Target sequence, a tautomerase family protein from Bacillaceae: MPYVSLALKAQHNGLSVNKKNQLIRRFTEVLKDTLGKNPATTLVVIHEDDEESANRDNTSLLYQVTSEKGRPTEDEKDTLREEGIRILKEILEHGDDPVDIQIKEISTDNWGLGGESITEKRKKE

Starting sequence of the 84-residue minibinder: HRPNRLYIGAVPADDDDDDVLLFYIPYPNISDMSDDELRAIAREAASDFFKNNFKNLMRESDLPPEEFFQMIVSMLLQDLRARQ

Structure prediction before any mutation:
């Protein structure tokens, strides 16, 4: 299951619903095209922080991907970074402002029901 | 002084090009919150997301509903911790 999170600097906050919808569709497409992820199980999260909370130095883009079907390759990670920057330029008029990008791989081994991990359940199927 | 907002969106499985599921929850400043407080925000957001139309998502997921919910809670919690 992929998860994308975007937190803007305060000067870029206040996105219209139309721009939020464009972000959600574009990141969903990137994860489908790059990692083969099902769009129906992709979440896109946008933080609209108040001015105090949005005092970060750079716009922050976070990808979280579960690793039960394999880890993203370095080429796939490069594509996620490049497309993320491109999306911000095209939809948010972000220009060349810096973007902090993180890609986290989430292990499913330590969670599940009845003491069996999600990873172990998927191996049985 | 408005509260922070956490917007959550997804494209429905029966894709209509103009339809995106988008809702938000307000949350307070998180800089001094404990893990338990962050988890409560993550659970509220995950719960609201399920209420708001994850039926199609559950058709597409290989996971039982409870496991899928806990995965969403975990991912939201990690996101909040990264921004704390």
């Amino acid at each position: 299951m992929p998860y994308v999170s975007l937190a803007l600097k305060a000067q870029h906050n206040g996105l219209s619903v139309n721009k939020k919808n464009q972000l959600i569709r574009r990141f969903t497409e990137v994860l489908k095209d790059t990692l083969g992820k099902n769009p129906a199980t992709t979440l896109v999260v946008i933080h609209e922080d108040d001015e105090e909370s949005a005092n970060r130095d750079n716009t922050s883009l976070l990808y979280q991907v579960t690793s039960e079907k394999g880890r993203p390759t370095e080429d796939e990670k490069d594509t996620l970074r490049e497309e993320g920057i491109r999306i911000l330029k095209e939809i948010l008029e972000h220009g060349d402002d810096p973007v902090d990008i993180q890609i986290k791989e989430i292990s499913t081994d330590n969670w599940g029901l009845g003491g069996e991990s999600i990873t172990e359940k998927r191996k049985k199927e | 002084h408005r509260p922070n907002r956490l917007y959550i969106g997804a494209v429905p499985a029966d894709d209509d090009d103009d339809d995106v599921l988008l809702f938000y929850i307000p949350y307070p400043n998180i800089s001094d919150m404990s893990d338990d407080e962050l988890r409560a925000i993550a659970r509220e957001a995950a719960s609201d997301f399920f209420k708001n139309n994850f039926k199609n998502l559950m058709r597409e997921s290989d996971l039982p509903p409870e496991e899928f919910f806990q995965m969403i809670v975990s991912m939201l919690l990690q996101d909040l911790r990264a921004r704390q």

The site centred on the target strand running from Leu43 to Glu48, with which the binder's first strand paired. On one side, binder loops and a second strand met the target helix bearing Lys20, Ile24 and Arg25. On the other, the binder's third helix covered target Met1, Tyr3, His47 and Trp111. All structures and binding effects described here were computed and await experimental confirmation.

The first mutant carried Asp15Leu and Leu57Arg and was predicted to match the starting design, which remained the current lead. Leu15 gave a previously uninvolved loop position a contact with target Pro39, while Arg57 turned a glancing approach to target Ala40 into packing and a hydrogen bond to its backbone. Neither addition brought an evident benefit.

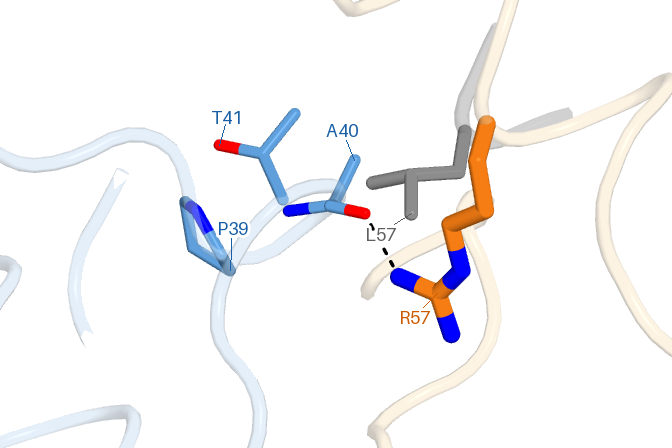
Leu57Arg near target Pro39, Ala40 and Thr41, with the old side chain gray, the new one orange and target residues blue. The close-ups each come from a single predicted structure, whose polar contacts are dashed; the text goes by what most predictions agree on, which may be fewer bonds.

The Ser74Asp and Met75Ala mutant was judged equivalent to the current lead in computed binding. Position 74 lost its contact with target Trp111. Alanine at 75 no longer reached target Met1 but kept the packing on Tyr3 and the backbone hydrogen bond to Gln64, suggesting that methionine's length was dispensable.

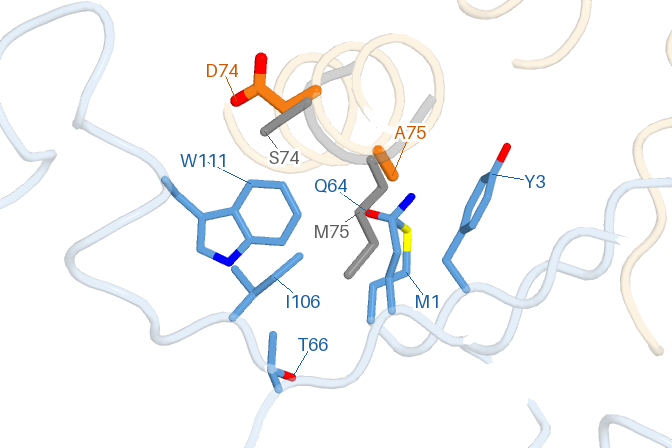
Ser74Asp and Met75Ala near target Met1, Tyr3, Gln64 and Trp111.

Tyr7Asp and Gly9Val, both in the first strand, yielded a looser predicted binder. Backbone pairing survived, and Val9 added packing on target Ile24. Asp7 formed a salt bridge with target Lys20, but placed a negative charge beside target Glu48, against which the tyrosine had packed. Repulsion and loss of the ring may have outweighed the gains, although the valine could also have contributed.

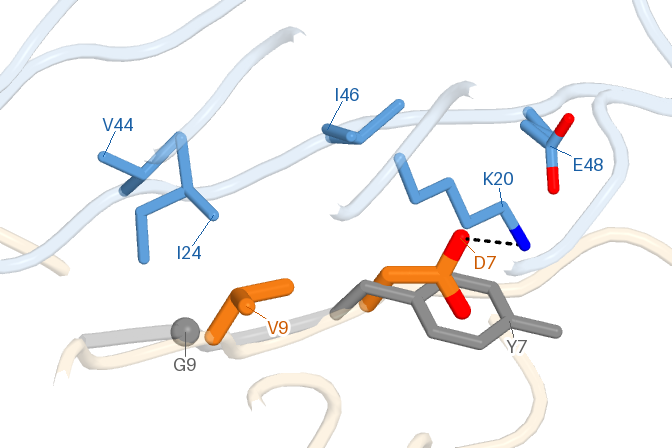
Tyr7Asp and Gly9Val with target Lys20, Ile24, Val44, Ile46 and Glu48.

In the presence of Asp16Asn and Met71Gln, modelled binding appeared unaffected. Position 16 made no lasting target contact in either form. Glutamine, close to methionine in length, lay against target Met1 and Trp111 as before, so this spot seemed to accept a polar group.

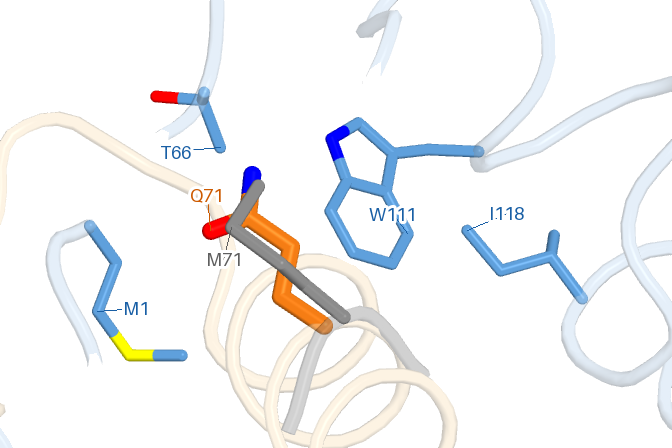
Met71Gln beside target Met1 and Trp111.

The mutant bearing Glu67Gln and Met71Val was expected to bind about as well as the current lead. Neutralising position 67 exchanged a salt bridge with target Lys121 for packing on target Leu113, while the shorter Val71 still reached target Met1 and Trp111. The salt bridge therefore looked expendable.

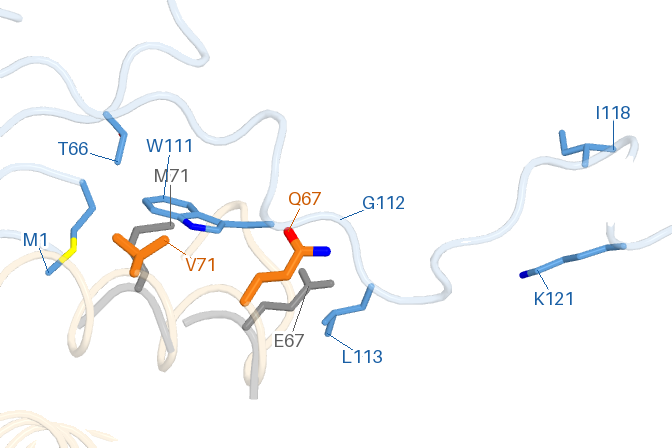
Glu67Gln and Met71Val near target Met1, Trp111, Leu113 and Lys121.

Predicted binding of the Asp16Tyr and Asn29Ala mutant was likewise judged equivalent. Even a large ring at 16 found no steady partner. Ala29 gave up the asparagine's hydrogen bond to target Ser53 at no apparent cost, perhaps because water readily replaces such bonds between loops.

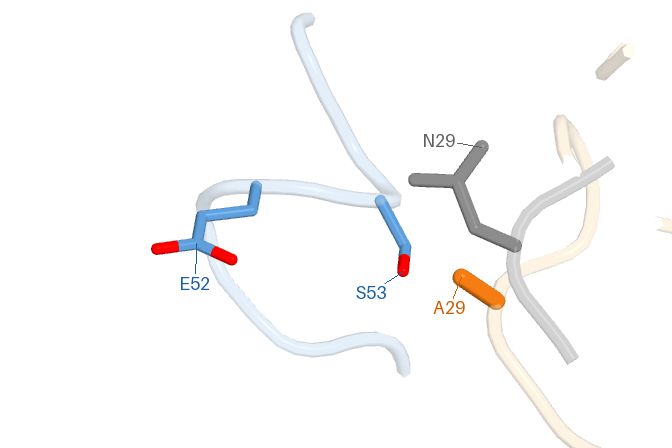
Asn29Ala beside target Glu52 and Ser53.

Asp18Leu with Leu80His yielded a weaker binder in the model. Whereas Asp18 had only grazed target Arg25, leucine packed against target Asn21, Ile24 and Arg25. His80 lost the original leucine's slight contact with target His47, and binder Tyr27 lost its hydrogen bond to that residue. The added packing offered no explanation for the decline, so a polar ring at 80 may have unsettled the third helix.

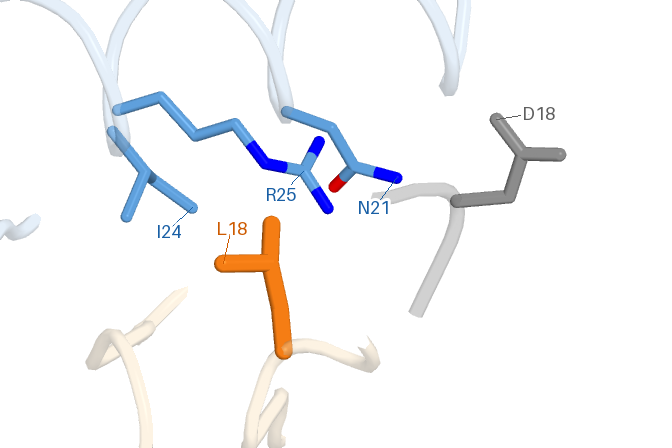
Asp18Leu near target Asn21, Ile24 and Arg25, with the old binder laid onto the new pose.

With Arg5Glu and Val20Asn, computed binding appeared diminished. Glu5 preserved the backbone pairing with target Glu48 but brought like charges together. Asn20 gained a hydrogen bond to target Arg25 while surrendering valine's nonpolar contact with Ile24. Either the repulsion or the poorer hydrophobic cover could have been responsible.

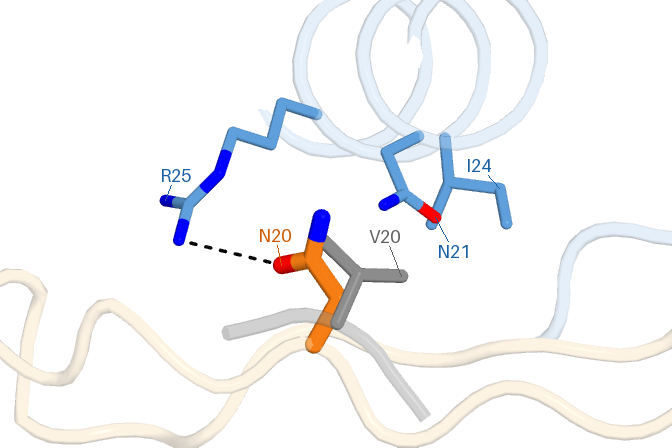
Val20Asn against target Asn21, Ile24 and Arg25.

The mutant carrying Tyr27Arg and Met75Lys was predicted to equal the current lead. Arg27 retained the hydrogen bond to target His47 and replaced the one to Asp49 with a salt bridge. Lys75 packed on target Met1, Tyr3 and Gln64 and added a hydrogen bond to the Met1 backbone, its long aliphatic stem plausibly standing in for methionine.

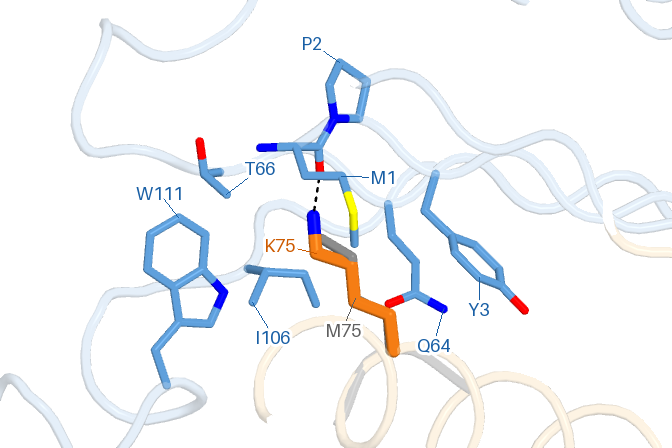
Met75Lys among target Met1, Tyr3, Gln64 and Trp111.

The Leu76Lys and Asp79Asn mutant was judged far worse in predicted binding, and no reliable complex emerged. In the current lead, Leu76 rested on target Tyr3, and Asp79 hydrogen-bonded to target Tyr3, Ser5 and His47. Lysine would put a charge into a nonpolar contact, and asparagine would replace an acceptor oxygen with a donor group. Without a trustworthy structure, both explanations remained conjecture.

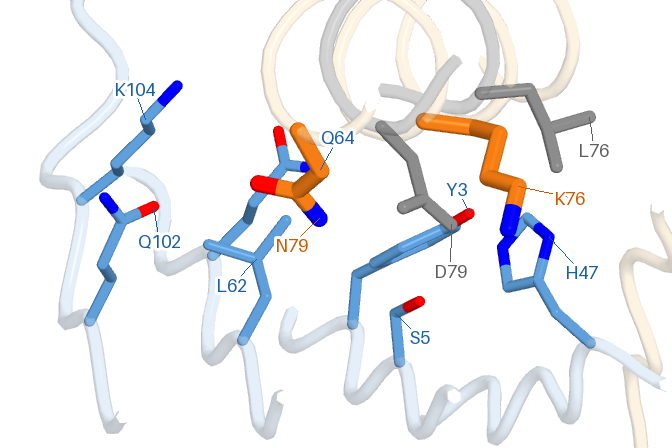
Leu76Lys and Asp79Asn near target Tyr3, Ser5 and His47, with the mutant laid onto the earlier design's pose.

Glu60Lys and Leu80Val together lowered the expected affinity. Lys60 still packed on target Ala40 but lost the hydrogen bond to Asn38, which lysine cannot accept as glutamate can. Val80 no longer brushed target His47. This was another decline involving position 80, although again it was not changed alone.

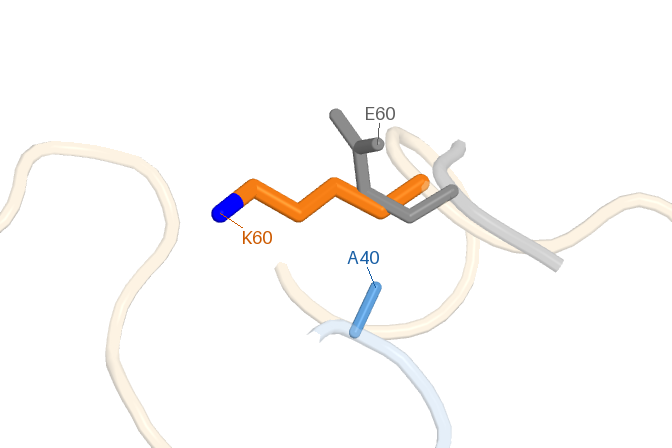
Glu60Lys beside target Ala40, with the old binder laid onto the new pose.

In the presence of Ile8Val and Asn56Glu, modelled binding appeared enhanced, and this mutant became the current lead. Position 56, formerly without a stable contact, now hydrogen-bonded to target Asn38 and packed on Ala40. The smaller Val8 only skimmed target Leu43 and Val45, where isoleucine had packed, while binder Phe49 gained contacts with target Met1 and Thr42. The new hydrogen bond or a slight resettling around the valine may have helped.

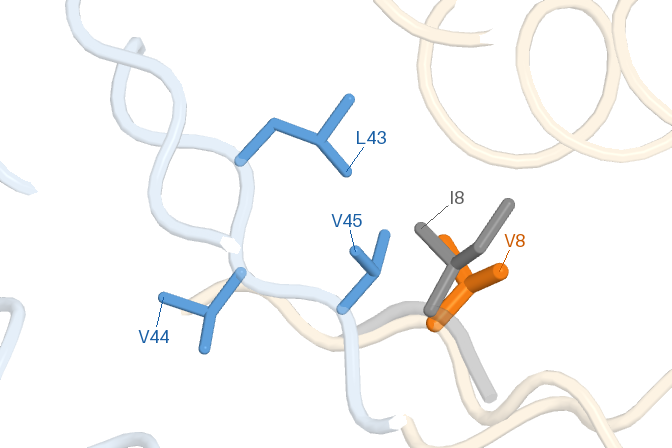
Ile8Val facing target Leu43, Val44 and Val45.

The mutant adding Phe49Met and Leu80Glu was predicted to fall far short of the current lead, and could not be placed on the target with confidence. Phe49 had packed on target Met1, Thr42 and Leu43, and flexible methionine might have filled that space poorly. Alternatively, a charge in place of the hydrophobic Leu80 might have disturbed the third helix, consistent with the earlier declines involving that position.

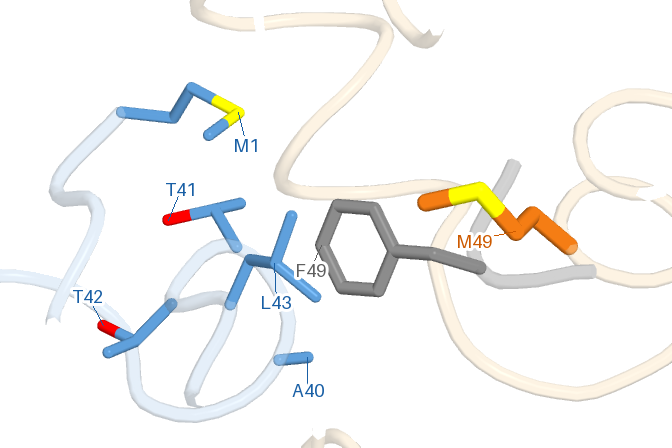
Phe49Met near target Met1, Thr42 and Leu43, with the mutant laid onto the earlier design's pose.

Computed binding of the Leu22Asp and Glu60Asn mutant was judged worse. Asp22 lost leucine's packing on target Lys20 and formed no salt bridge in return. The shorter Asn60 lost the hydrogen bond to target Asn38 and the packing on Thr41. Both replacements of Glu60 had thus removed the same bond and accompanied a decline, suggesting that it mattered.

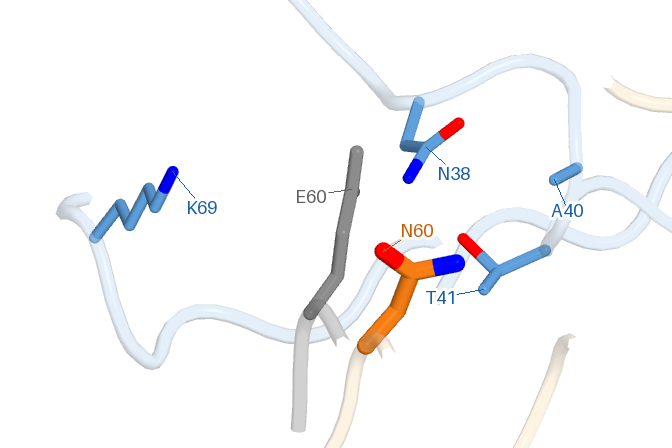
Glu60Asn near target Asn38, Ala40 and Thr41.

Asp18Gln with Met75Val yielded a far looser predicted binder. Position 18 kept its backbone hydrogen bond to target Arg25, but Val75 held only target Tyr3, losing Met1, Gln64 and Ile106. Since alanine had been tolerated here in the starting design, size alone was an unlikely cause. Valine's branching near the backbone may have suited this helical position poorly, though an effect of Gln18 could not be excluded.

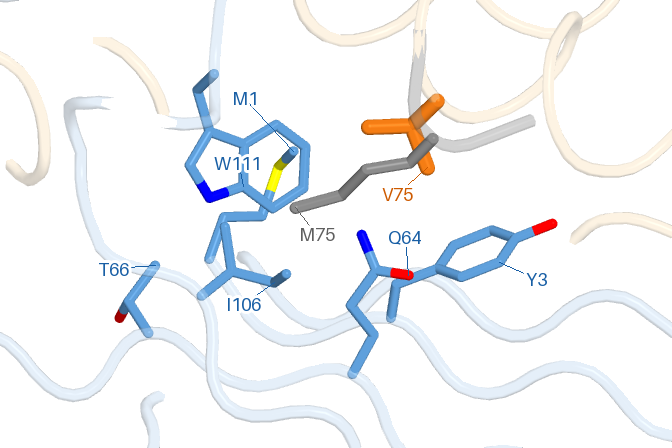
Met75Val near target Met1, Tyr3, Gln64 and Ile106.

With Pro3Arg and Leu76Ile, modelled binding appeared stronger, and the mutant took over as the current lead. Position 3 remained only marginally in touch with target Glu48. Ile76 kept the packing on target Tyr3 and also reached Leu43. This better hydrophobic fit was the more visible explanation, but the swaps were not tested separately.

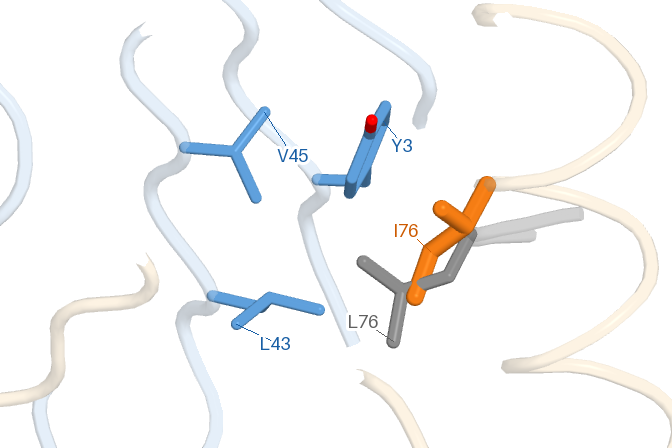
Leu76Ile beside target Tyr3, Leu43 and Val45.

The mutant carrying Ser31Lys and Phe49Leu was predicted to outperform the current lead and replaced it. Lys31 packed on target Ser53 and Asn55, a loop the serine had scarcely reached. Leu49 kept target Leu43 but released Met1, Thr41 and Thr42, while binder Val8 and Met71 gained packing on target Val45 and Met1, respectively. The aromatic ring was evidently not essential, which pointed tentatively to Leu80Glu as the cause of the earlier collapse.

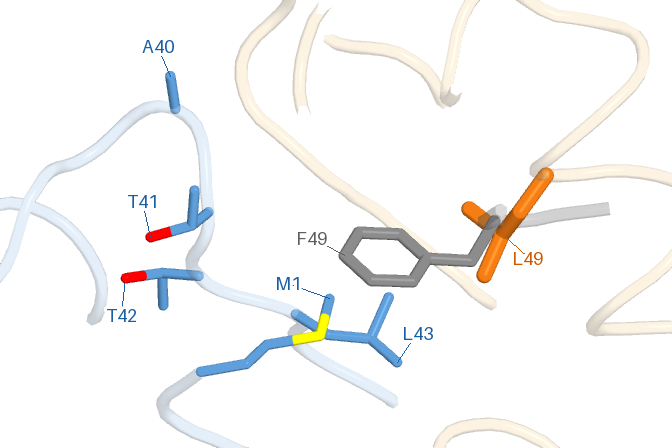
Phe49Leu near target Met1, Thr41, Thr42 and Leu43.

This last mutant was the best design overall, combining Pro3Arg, Ile8Val, Ser31Lys, Phe49Leu, Asn56Glu and Leu76Ile. It was predicted to bind far better than the starting design, through a confidently modelled interface.

Final sequence: HRRNRLYVGAVPADDDDDDVLLFYIPYPNIKDMSDDELRAIAREAASDLFKNNFKELMRESDLPPEEFFQMIVSMILQDLRARQ

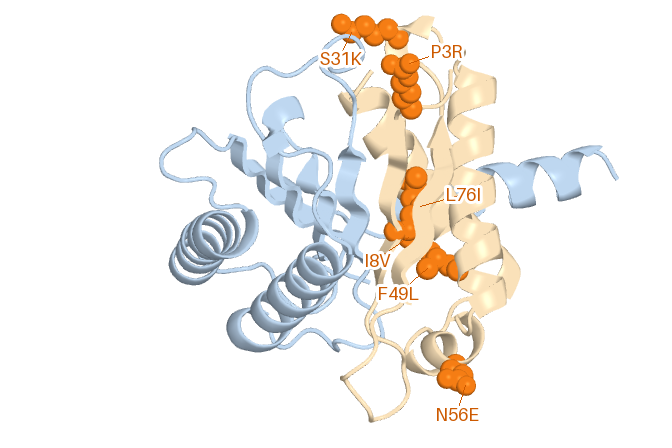
The final complex, with the target pale blue, the binder pale orange and side chains that differ from the start as orange spheres.

Within the limits of paired swaps, the predictions favored a binder whose residues 5, 7 and 9 paired through the backbone with target Glu48, Ile46 and Val44. They favored Tyr7, Val20 and Leu22 covering the target's Lys20 and Ile24 patch, and aliphatic side chains at 8, 49 and 76 facing the region of target Leu43 and Val45. The preferred polar anchors were Asp79, with Arg83 alongside, at target Tyr3, Ser5 and His47, and Glu60 at target Asn38, while a long side chain at 31 reached the target's Ser53 loop. Binder positions 16, 67, 71 and 74 appeared permissive. The predictions argued against acidic residues near target Glu48, polar replacements at 20, 22 and 76, valine at 75, and any of the tested departures from Glu60, Asp79 or Leu80.